A proline, set in a target loop just ahead of two helical phenylalanines, marked the site where a nanobody was modelled against a response regulator from the Bacillus cereus group. All structures, and every gain, loss or lack of change described here, were computed rather than measured.

Target sequence: MQKVVLGMKYEPFYKFFLDHFQGDFDICETNINKFEDVNTYVSQYKPEVLIFAEQFLEFEDEDNKDEKIIELIKSLSKNIRVCYMCIRNIDDPFFDQLKELGITDIFYTPEIDMNRIKQQLKKRANKDNVVFYGTTEPIK

Starting nanobody: QVQLQESGGGLVQPGGSLRLSCAASGTTISRYLTGWYRQAPGKERELVASIISPDYTDYAESVEGRFTISRDNVKNTLYLQMNSLKPEDTAMYYCRDYVIESWGQGTQVTVSS

The predicted pose of the binder on its target:
């Protein structure tokens, strides 16, 4: 099973993901509250997948949130797949930066669909398997 | 500025019931990714109940079976029905909407004889 770190607050999301992904993914137990905690657990567990949701984290510096997220993604091992969940507008220029970094899995959190996320993560991350905004592009 | 407004708190005897309500000003509270928290004096704020997705509602162990979270989609109001209240349920109760990224001001619930 692929090992997953959840880059989001423990409550209520750890149990939610565990209940939906149990049997398919190894969800690492983390006690994250702030954005700054994410890299600690990624370094500790060395997961295959980081599921990251900025809206479920507190940031020490809200004014530089985008830059901090990009810095985190750049610091990760190339073997770590980032599944990005957000509530941003579909035309947010931030998405261009994520795509330039090779992020292939971008979901819109208010339309959360755990089966679609699972099916996307069961396929390899590459340019032929891209999801943007969760429900706007079919996965192969 | 978007704010959540809680109501329905008050003083109640042990074994009593209250229903808390939460609505957003200037917008509509989300259907999902919402919840209720509480904070007793001298304690950390704790999650009480949440609606994460259409088919996923969860409760703290201390309130399971006694409290029910729900949403009225006509009135666009998030509720917390609290039954069989205990002195340990005394706290300030807050609603949370993760999509709007907002907290309410809180409503006090006091359970005492």
């Amino acid at each position: 099973m692929q090992k997953v770190v959840l880059g989001m607050k423990y409550e209520p999301f750890y149990k939610f993901f565990l209940d939906h992904f149990q049997g398919d993914f190894d969800i690492c137990e983390t006690n994250i509250n702030k954005f700054e905690d994410v890299n600690t657990y990624v370094s500790q567990y060395k997961p295959e997948v980081l599921i990251f949701a900025e809206q479920f984290l507190e940031f020490e510096d809200e004014d530089n949130k985008d830059e901090k997220i990009i810095e985190l993604i750049k610091s990760l091992s190339k073997n770590i797949r980032v599944c990005y969940m957000c509530i941003r507008n579909i035309d947010d220029p931030f998405f261009d930066q994520l795509k330039e970094l090779g992020i292939t899995d971008i979901f819109y959190t208010p339309e959360i669909d755990m089966n679609r996320i699972k099916q996307q993560l069961k396929k390899r991350a590459n340019k032929d398997n891209v999801v943007f905004y969760g429900t706007t592009e079919p996965i192969k | 500025q978007v704010q959540l407004q809680e109501s329905g708190g008050g003083l109640v005897q042990p074994g009593g019931s209250l229903r808390l309500s939460c609505a957003a000003s200037g917008t509509t509270i989300s259907r999902y990714l919402t919840g209720w928290y509480r904070q007793a004096p001298g304690k950390e704020r704790e999650l009480v109940a949440s609606i994460i997705s259409p088919d996923y509602t969860d409760y703290a162990e201390s309130v399971e079976g006694r409290f029910t979270i729900s949403r009225d989609n006509v009135k666009n109001t998030l509720y917390l029905q609290m039954n069989s209240l205990k002195p340990e349920d005394t706290a300030m109760y807050y609603c949370r909407d993760y999509v709007i990224e907002s907290w309410g001001q809180g409503t006090q619930v006091t359970v005492s004889s």

Each trial made substitutions in the best design so far and was compared with it. Only improvements were carried forward.

Trial 1 made Y56I in CDR2, where the tyrosine hydrogen-bonded to target K15 and D19 and lay against F16, D19 and H20. Predicted binding came out weaker than for the starting design. The variant could not be placed reliably, so its contacts offered no explanation.

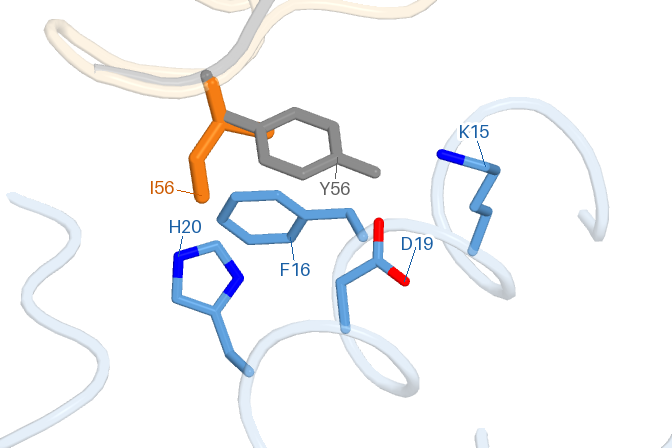
Y56I overlaid on the earlier pose, with the old side chain gray, the new one orange and target K15, F16, D19 and H20 blue. In every panel, a dashed line is a polar contact in that particular model; the text goes by what most predictions agree on, which may be fewer bonds.

Trial 2 made E101R in CDR3, replacing a glutamate that rested on target I87. Predicted affinity went up, and the substitution was kept. The arginine hydrogen-bonded to the backbone of target E54, Q55 and L57, lay against F59 and formed a salt bridge with E62. A long, positive side chain probably suited this acidic loop well enough to offset nearby target K65. Binder R96 also paired with target E58, and binder Y37 bonded to the target E11 backbone, while CDR2 lost some helix contacts.

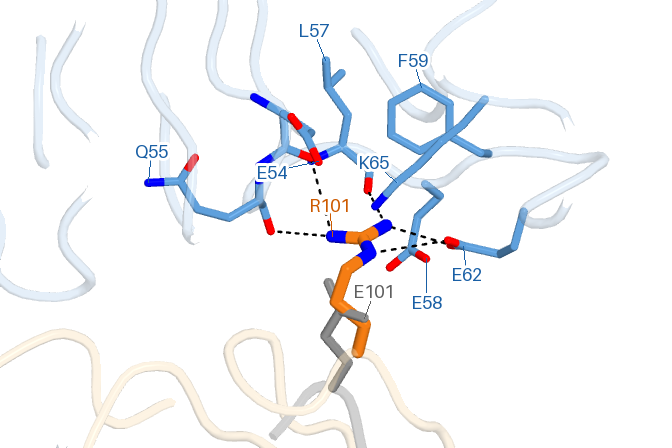
E101R with target E54, Q55, L57, E58, F59, E62 and K65.

Trial 3 made Y56Q, at a tyrosine that now touched only target F16. The model indicated impaired binding. Glutamine still reached F16, and binder Y98 gained a hydrogen bond to target E58, but a flexible amide was probably a poorer partner for the phenylalanine than a ring.

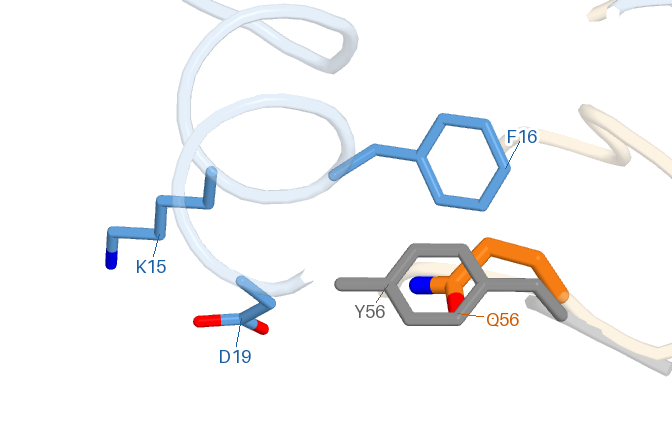
Y56Q with target K15, F16 and D19.

Trial 4 made D58V in CDR2, where the aspartate only grazed target P12. Computed binding was about equal to that of the best design so far, so aspartate stayed. Valine settled against P12 and binder I52 reached target F13, apparently adding little.

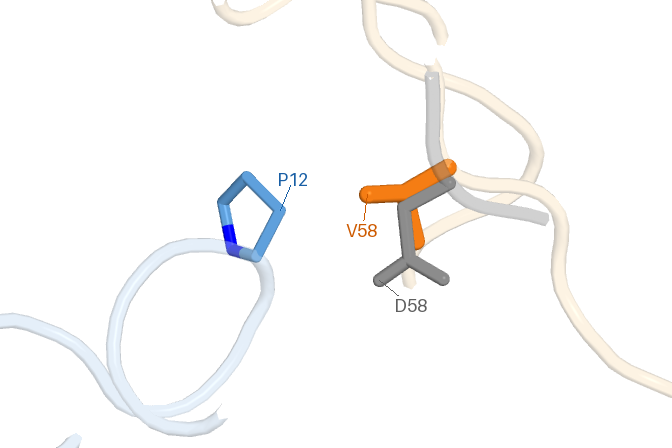
D58V with target P12.

Trial 5 made S50N at a CDR2 serine lying against target P12. Predicted affinity fell sharply. Asparagine kept the same contact, leaving the loss unexplained, although a larger polar group may have fitted poorly beside the proline ring.

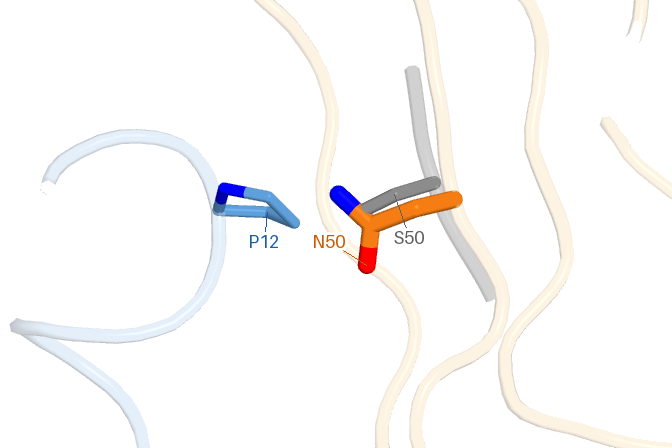
S50N with target P12.

Trial 6 made Y56W, enlarging the ring that met target F16. Modelled binding was essentially unaltered, and tyrosine was retained. Tryptophan covered target K15 as well as F16. Set beside the isoleucine and glutamine results, this suggested that an aromatic face mattered more than extra area.

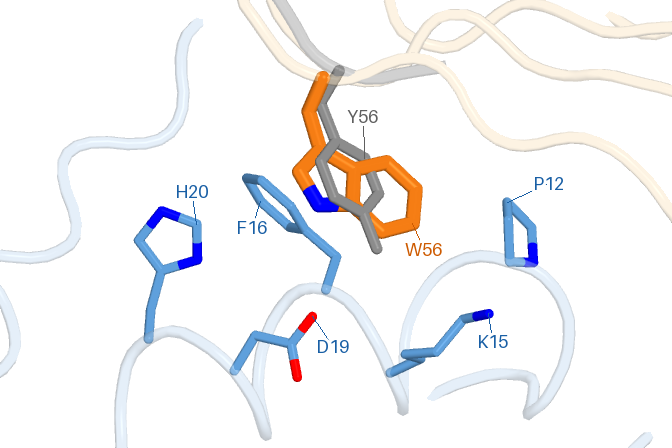
Y56W with target P12, K15, F16, D19 and H20.

Trial 7 combined T28W, Y56L and Y98L. Binder T28 in CDR1 had no stable contact, Y56 touched target F16, and Y98 in CDR3 hydrogen-bonded to target K9 and lay against F13. Predicted binding came out far weaker. In a changed pose, binder L56 met target P12, F13 and F16, binder L98 only brushed target I87, and the tryptophan found no partner. Losing both interface tyrosines was a plausible cause, but no substitution was isolated.

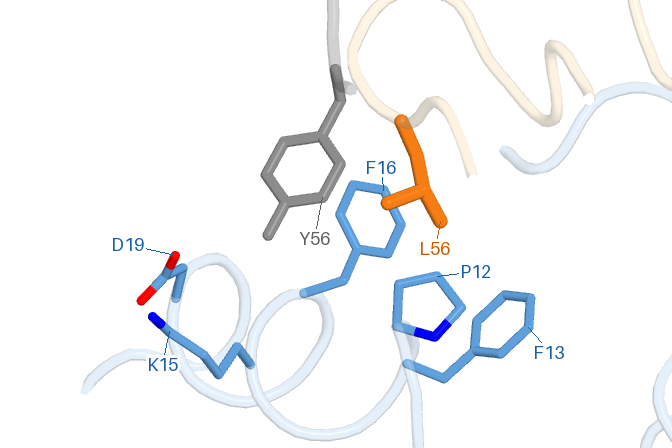
Y56L with target P12, F13, K15, F16 and D19.

Trial 8 made R96Y at the CDR3 arginine that formed a salt bridge with target E58. Predicted affinity went down. Tyrosine made no lasting contact, and binder Y37 lost its bond to target E11. The neutral ring presumably could not replace the charge pair.

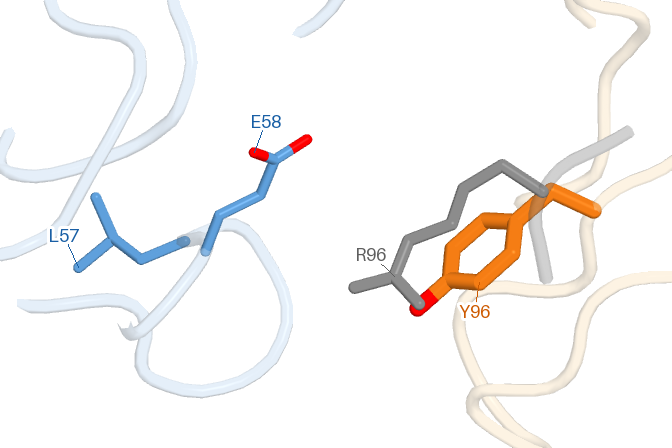
R96Y with target L57 and E58.

Trial 9 combined S50V, R96K and V99Y, at residues contacting target P12, E58 and I87, respectively. The model showed severely impaired binding. Valine stayed on P12 and tyrosine spread across target I87, P110 and I139, but lysine scarcely reached E58. Binder R101 lost its bonds to target Q55 and L57, as did binder Y37 to target E11. These polar losses may have outweighed the added packing, though the blame could not be apportioned.

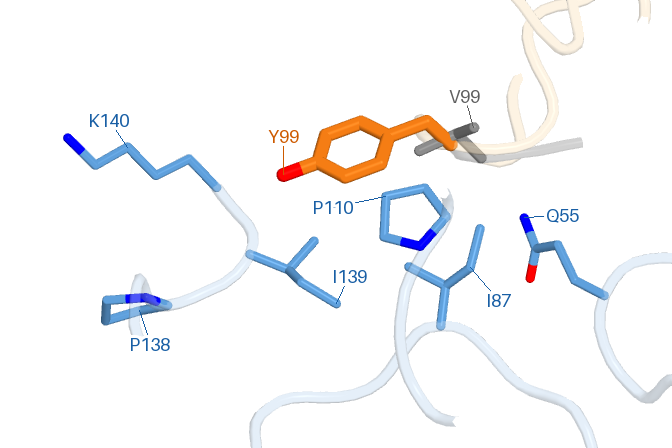
V99Y with target Q55, I87, P110 and I139.

Trial 10 made I52F in CDR2, where isoleucine touched target P12 and F16. Computed binding was weaker than for the best design so far. The ring added target F13, but contacts were lost between binder S50 and target P12, binder Y37 and target E11, and binder R101 and target F59. Its bulk probably displaced the surrounding interface.

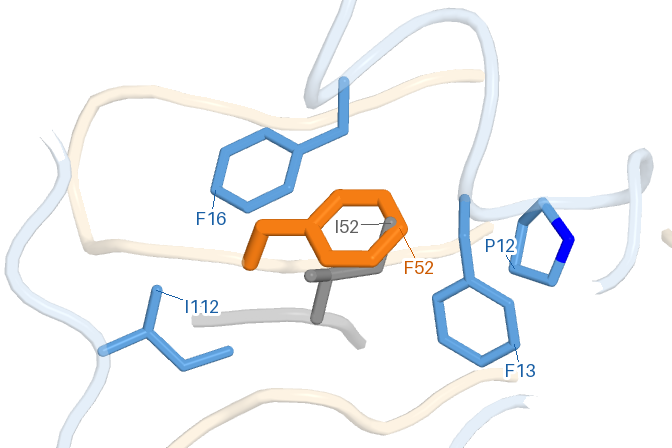
I52F with target P12, F13, F16 and I112.

Trial 11 made D58E, lengthening the binder acid that skimmed target P12. Predicted affinity stayed about the same, and the substitution was dropped. Glutamate lay against P12 as valine had, suggesting a position fairly indifferent to charge.

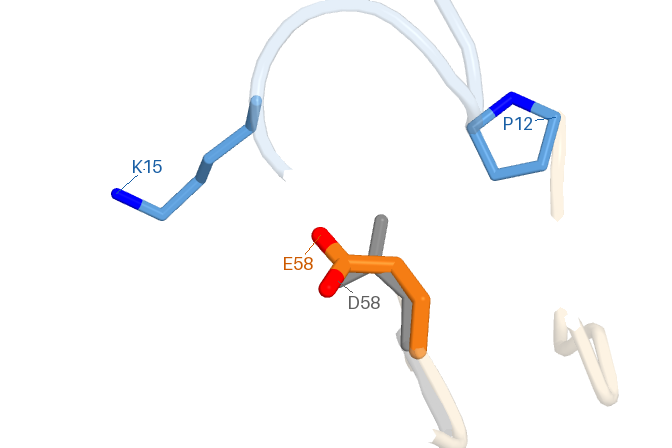
D58E with target P12 and K15.

Trial 12 made T28R at a CDR1 threonine without a persistent target partner. The model showed essentially unaltered binding, and threonine stayed. Arginine found no partner either, consistent with a position outside the interface.

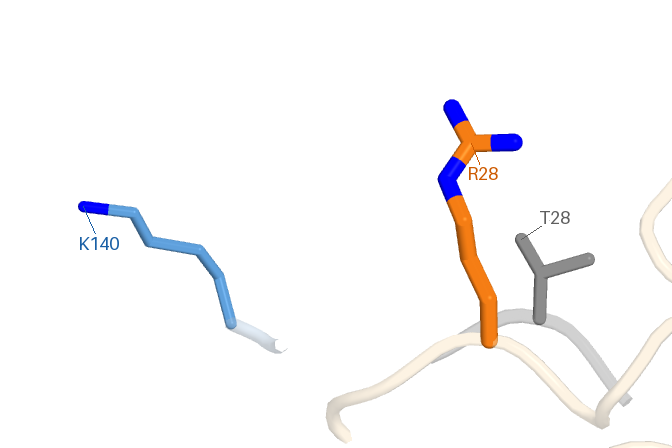
T28R with target K140.

Trial 13 combined S53K, Y56R and R96Y. Binder S53 brushed target F16, binder Y56 rested on it, and binder R96 paired with target E58. Predicted binding came out much weaker, and no dependable arrangement emerged. R96Y had already been unfavorable alone, and new positive charges near target K15 may have added to the cost.

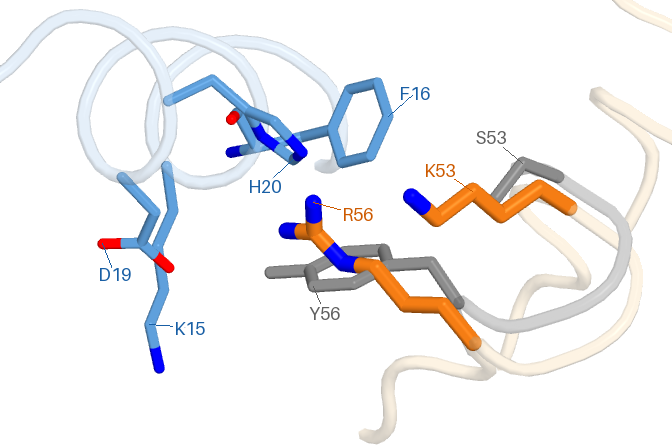
Y56R and S53K overlaid on the earlier pose, with target K15, F16, D19 and H20.

Trial 14 combined L33V, S53D and Y98H. The CDR1 leucine lay against target F56, the serine grazed target F16, and the tyrosine engaged target K9 and F13. Predicted affinity dropped steeply. The nanobody's placement was too uncertain to assign contacts. Smaller side chains at binder positions 33 and 98 may have covered the phenylalanines poorly, but their effects were inseparable from that of S53D.

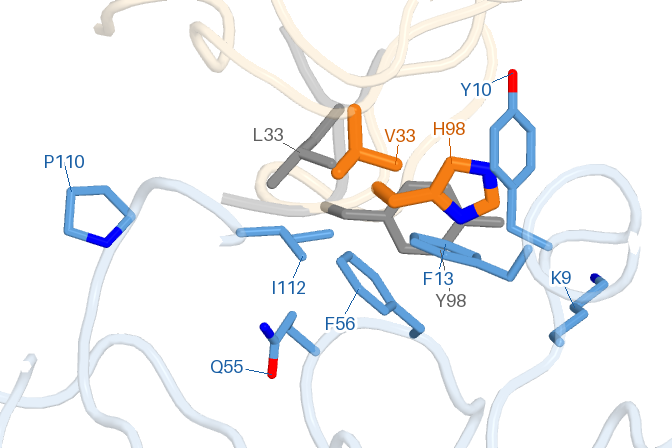
Y98H and L33V with target K9, F13, F56, P110 and I112.

Trial 15 made L33G, removing the side chain that touched target F56. Modelled binding was impaired. Glycine only skimmed target F13, and gains elsewhere, including a hydrogen bond from binder Y37 to target K9, apparently failed to replace the hydrophobic contact.

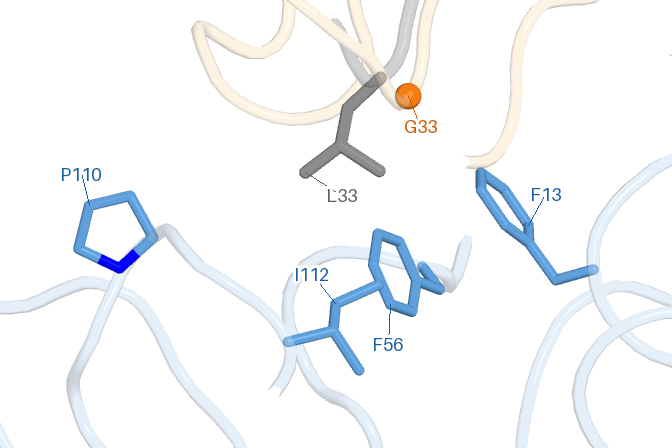
L33G with target F13, F56, P110 and I112.

Trial 16 combined L33F, T57I and D58V. The leucine touched target F56, the CDR2 threonine had no stable partner, and the aspartate grazed target P12. Predicted binding came out stronger, and all three were carried forward. Binder F33 spanned target F56 and I112, binder V58 met target P12, and binder I57 remained unengaged. Binder Y98 added target F56 and a hydrogen bond to E58, while binder I52 reached target F13. Fuller hydrophobic packing around the new ring was a plausible reason, since D58V alone had been neutral, but neither L33F nor T57I was tested separately.

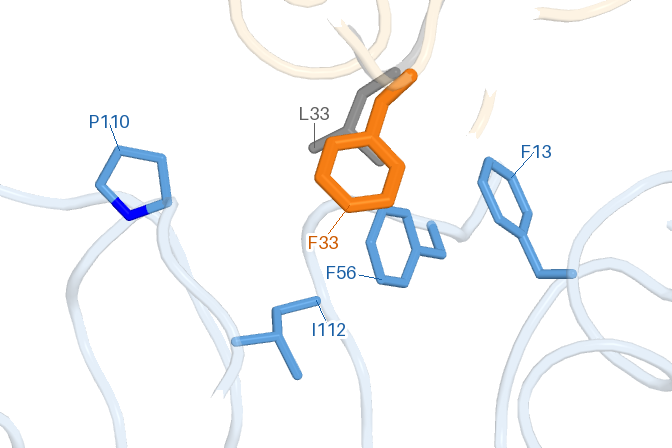
L33F with target F13, F56, P110 and I112.

Trial 17 combined I52L, V58L and R101F. The isoleucine touched target P12, F13 and F16, the valine touched P12, and the arginine held the acidic loop. Predicted affinity went down sharply. Both leucines preserved the earlier contacts, whereas phenylalanine merely rested on target Q55, and binder Y98 lost its bond to target E58. Loss of the arginine's polar network was the likeliest cause, although the leucines could have contributed.

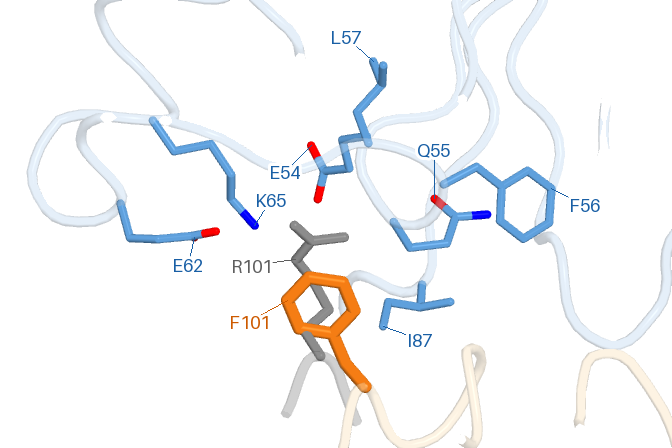
R101F with target E54, Q55, L57, E62 and K65.

Trial 18 made R101G alone, at the arginine that bonded to the target loop backbone and E62. The model indicated impaired binding. Glycine made no sustained contact, supporting the inference that the arginine side chain anchored this part of the interface.

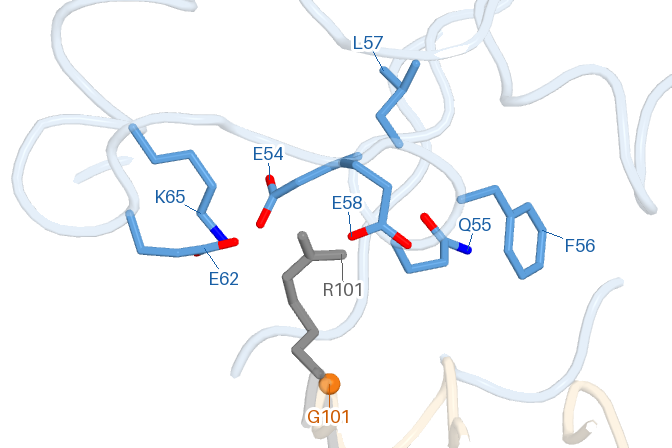
R101G with target E54, Q55, L57, E58, E62 and K65.

The best design overall came from trial 16 and carried L33F, T57I, D58V and E101R. Its predicted binding was far stronger than that of the starting nanobody, with moderate confidence in the modelled interface.

Final nanobody: QVQLQESGGGLVQPGGSLRLSCAASGTTISRYFTGWYRQAPGKERELVASIISPDYIVYAESVEGRFTISRDNVKNTLYLQMNSLKPEDTAMYYCRDYVIRSWGQGTQVTVSS

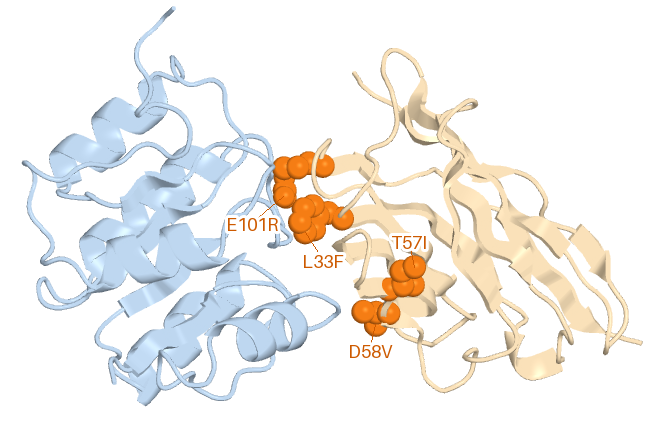
The final complex, with the target pale blue, the binder pale orange and the side chains of L33F, T57I, D58V and E101R as orange spheres.

Overall, the predictions favored arginines at binder positions 101 and 96 facing the target's acidic loop, the first reaching its backbone and E62, the second E58. Over the target's nonpolar surface, they favored a large hydrophobic residue at binder position 33 against F56 and I112, an aromatic at 56 against F16, isoleucine at 52, and a small serine at 50 beside P12. Binder Y98 linked the two regions, although it was never varied alone. Binder positions 28 and 58 tolerated the single substitutions tried. The predictions argued against removing either arginine, stripping the side chain at 33, losing the ring at 56, or adding bulk at 50 or 52, even where a substitution created new contacts.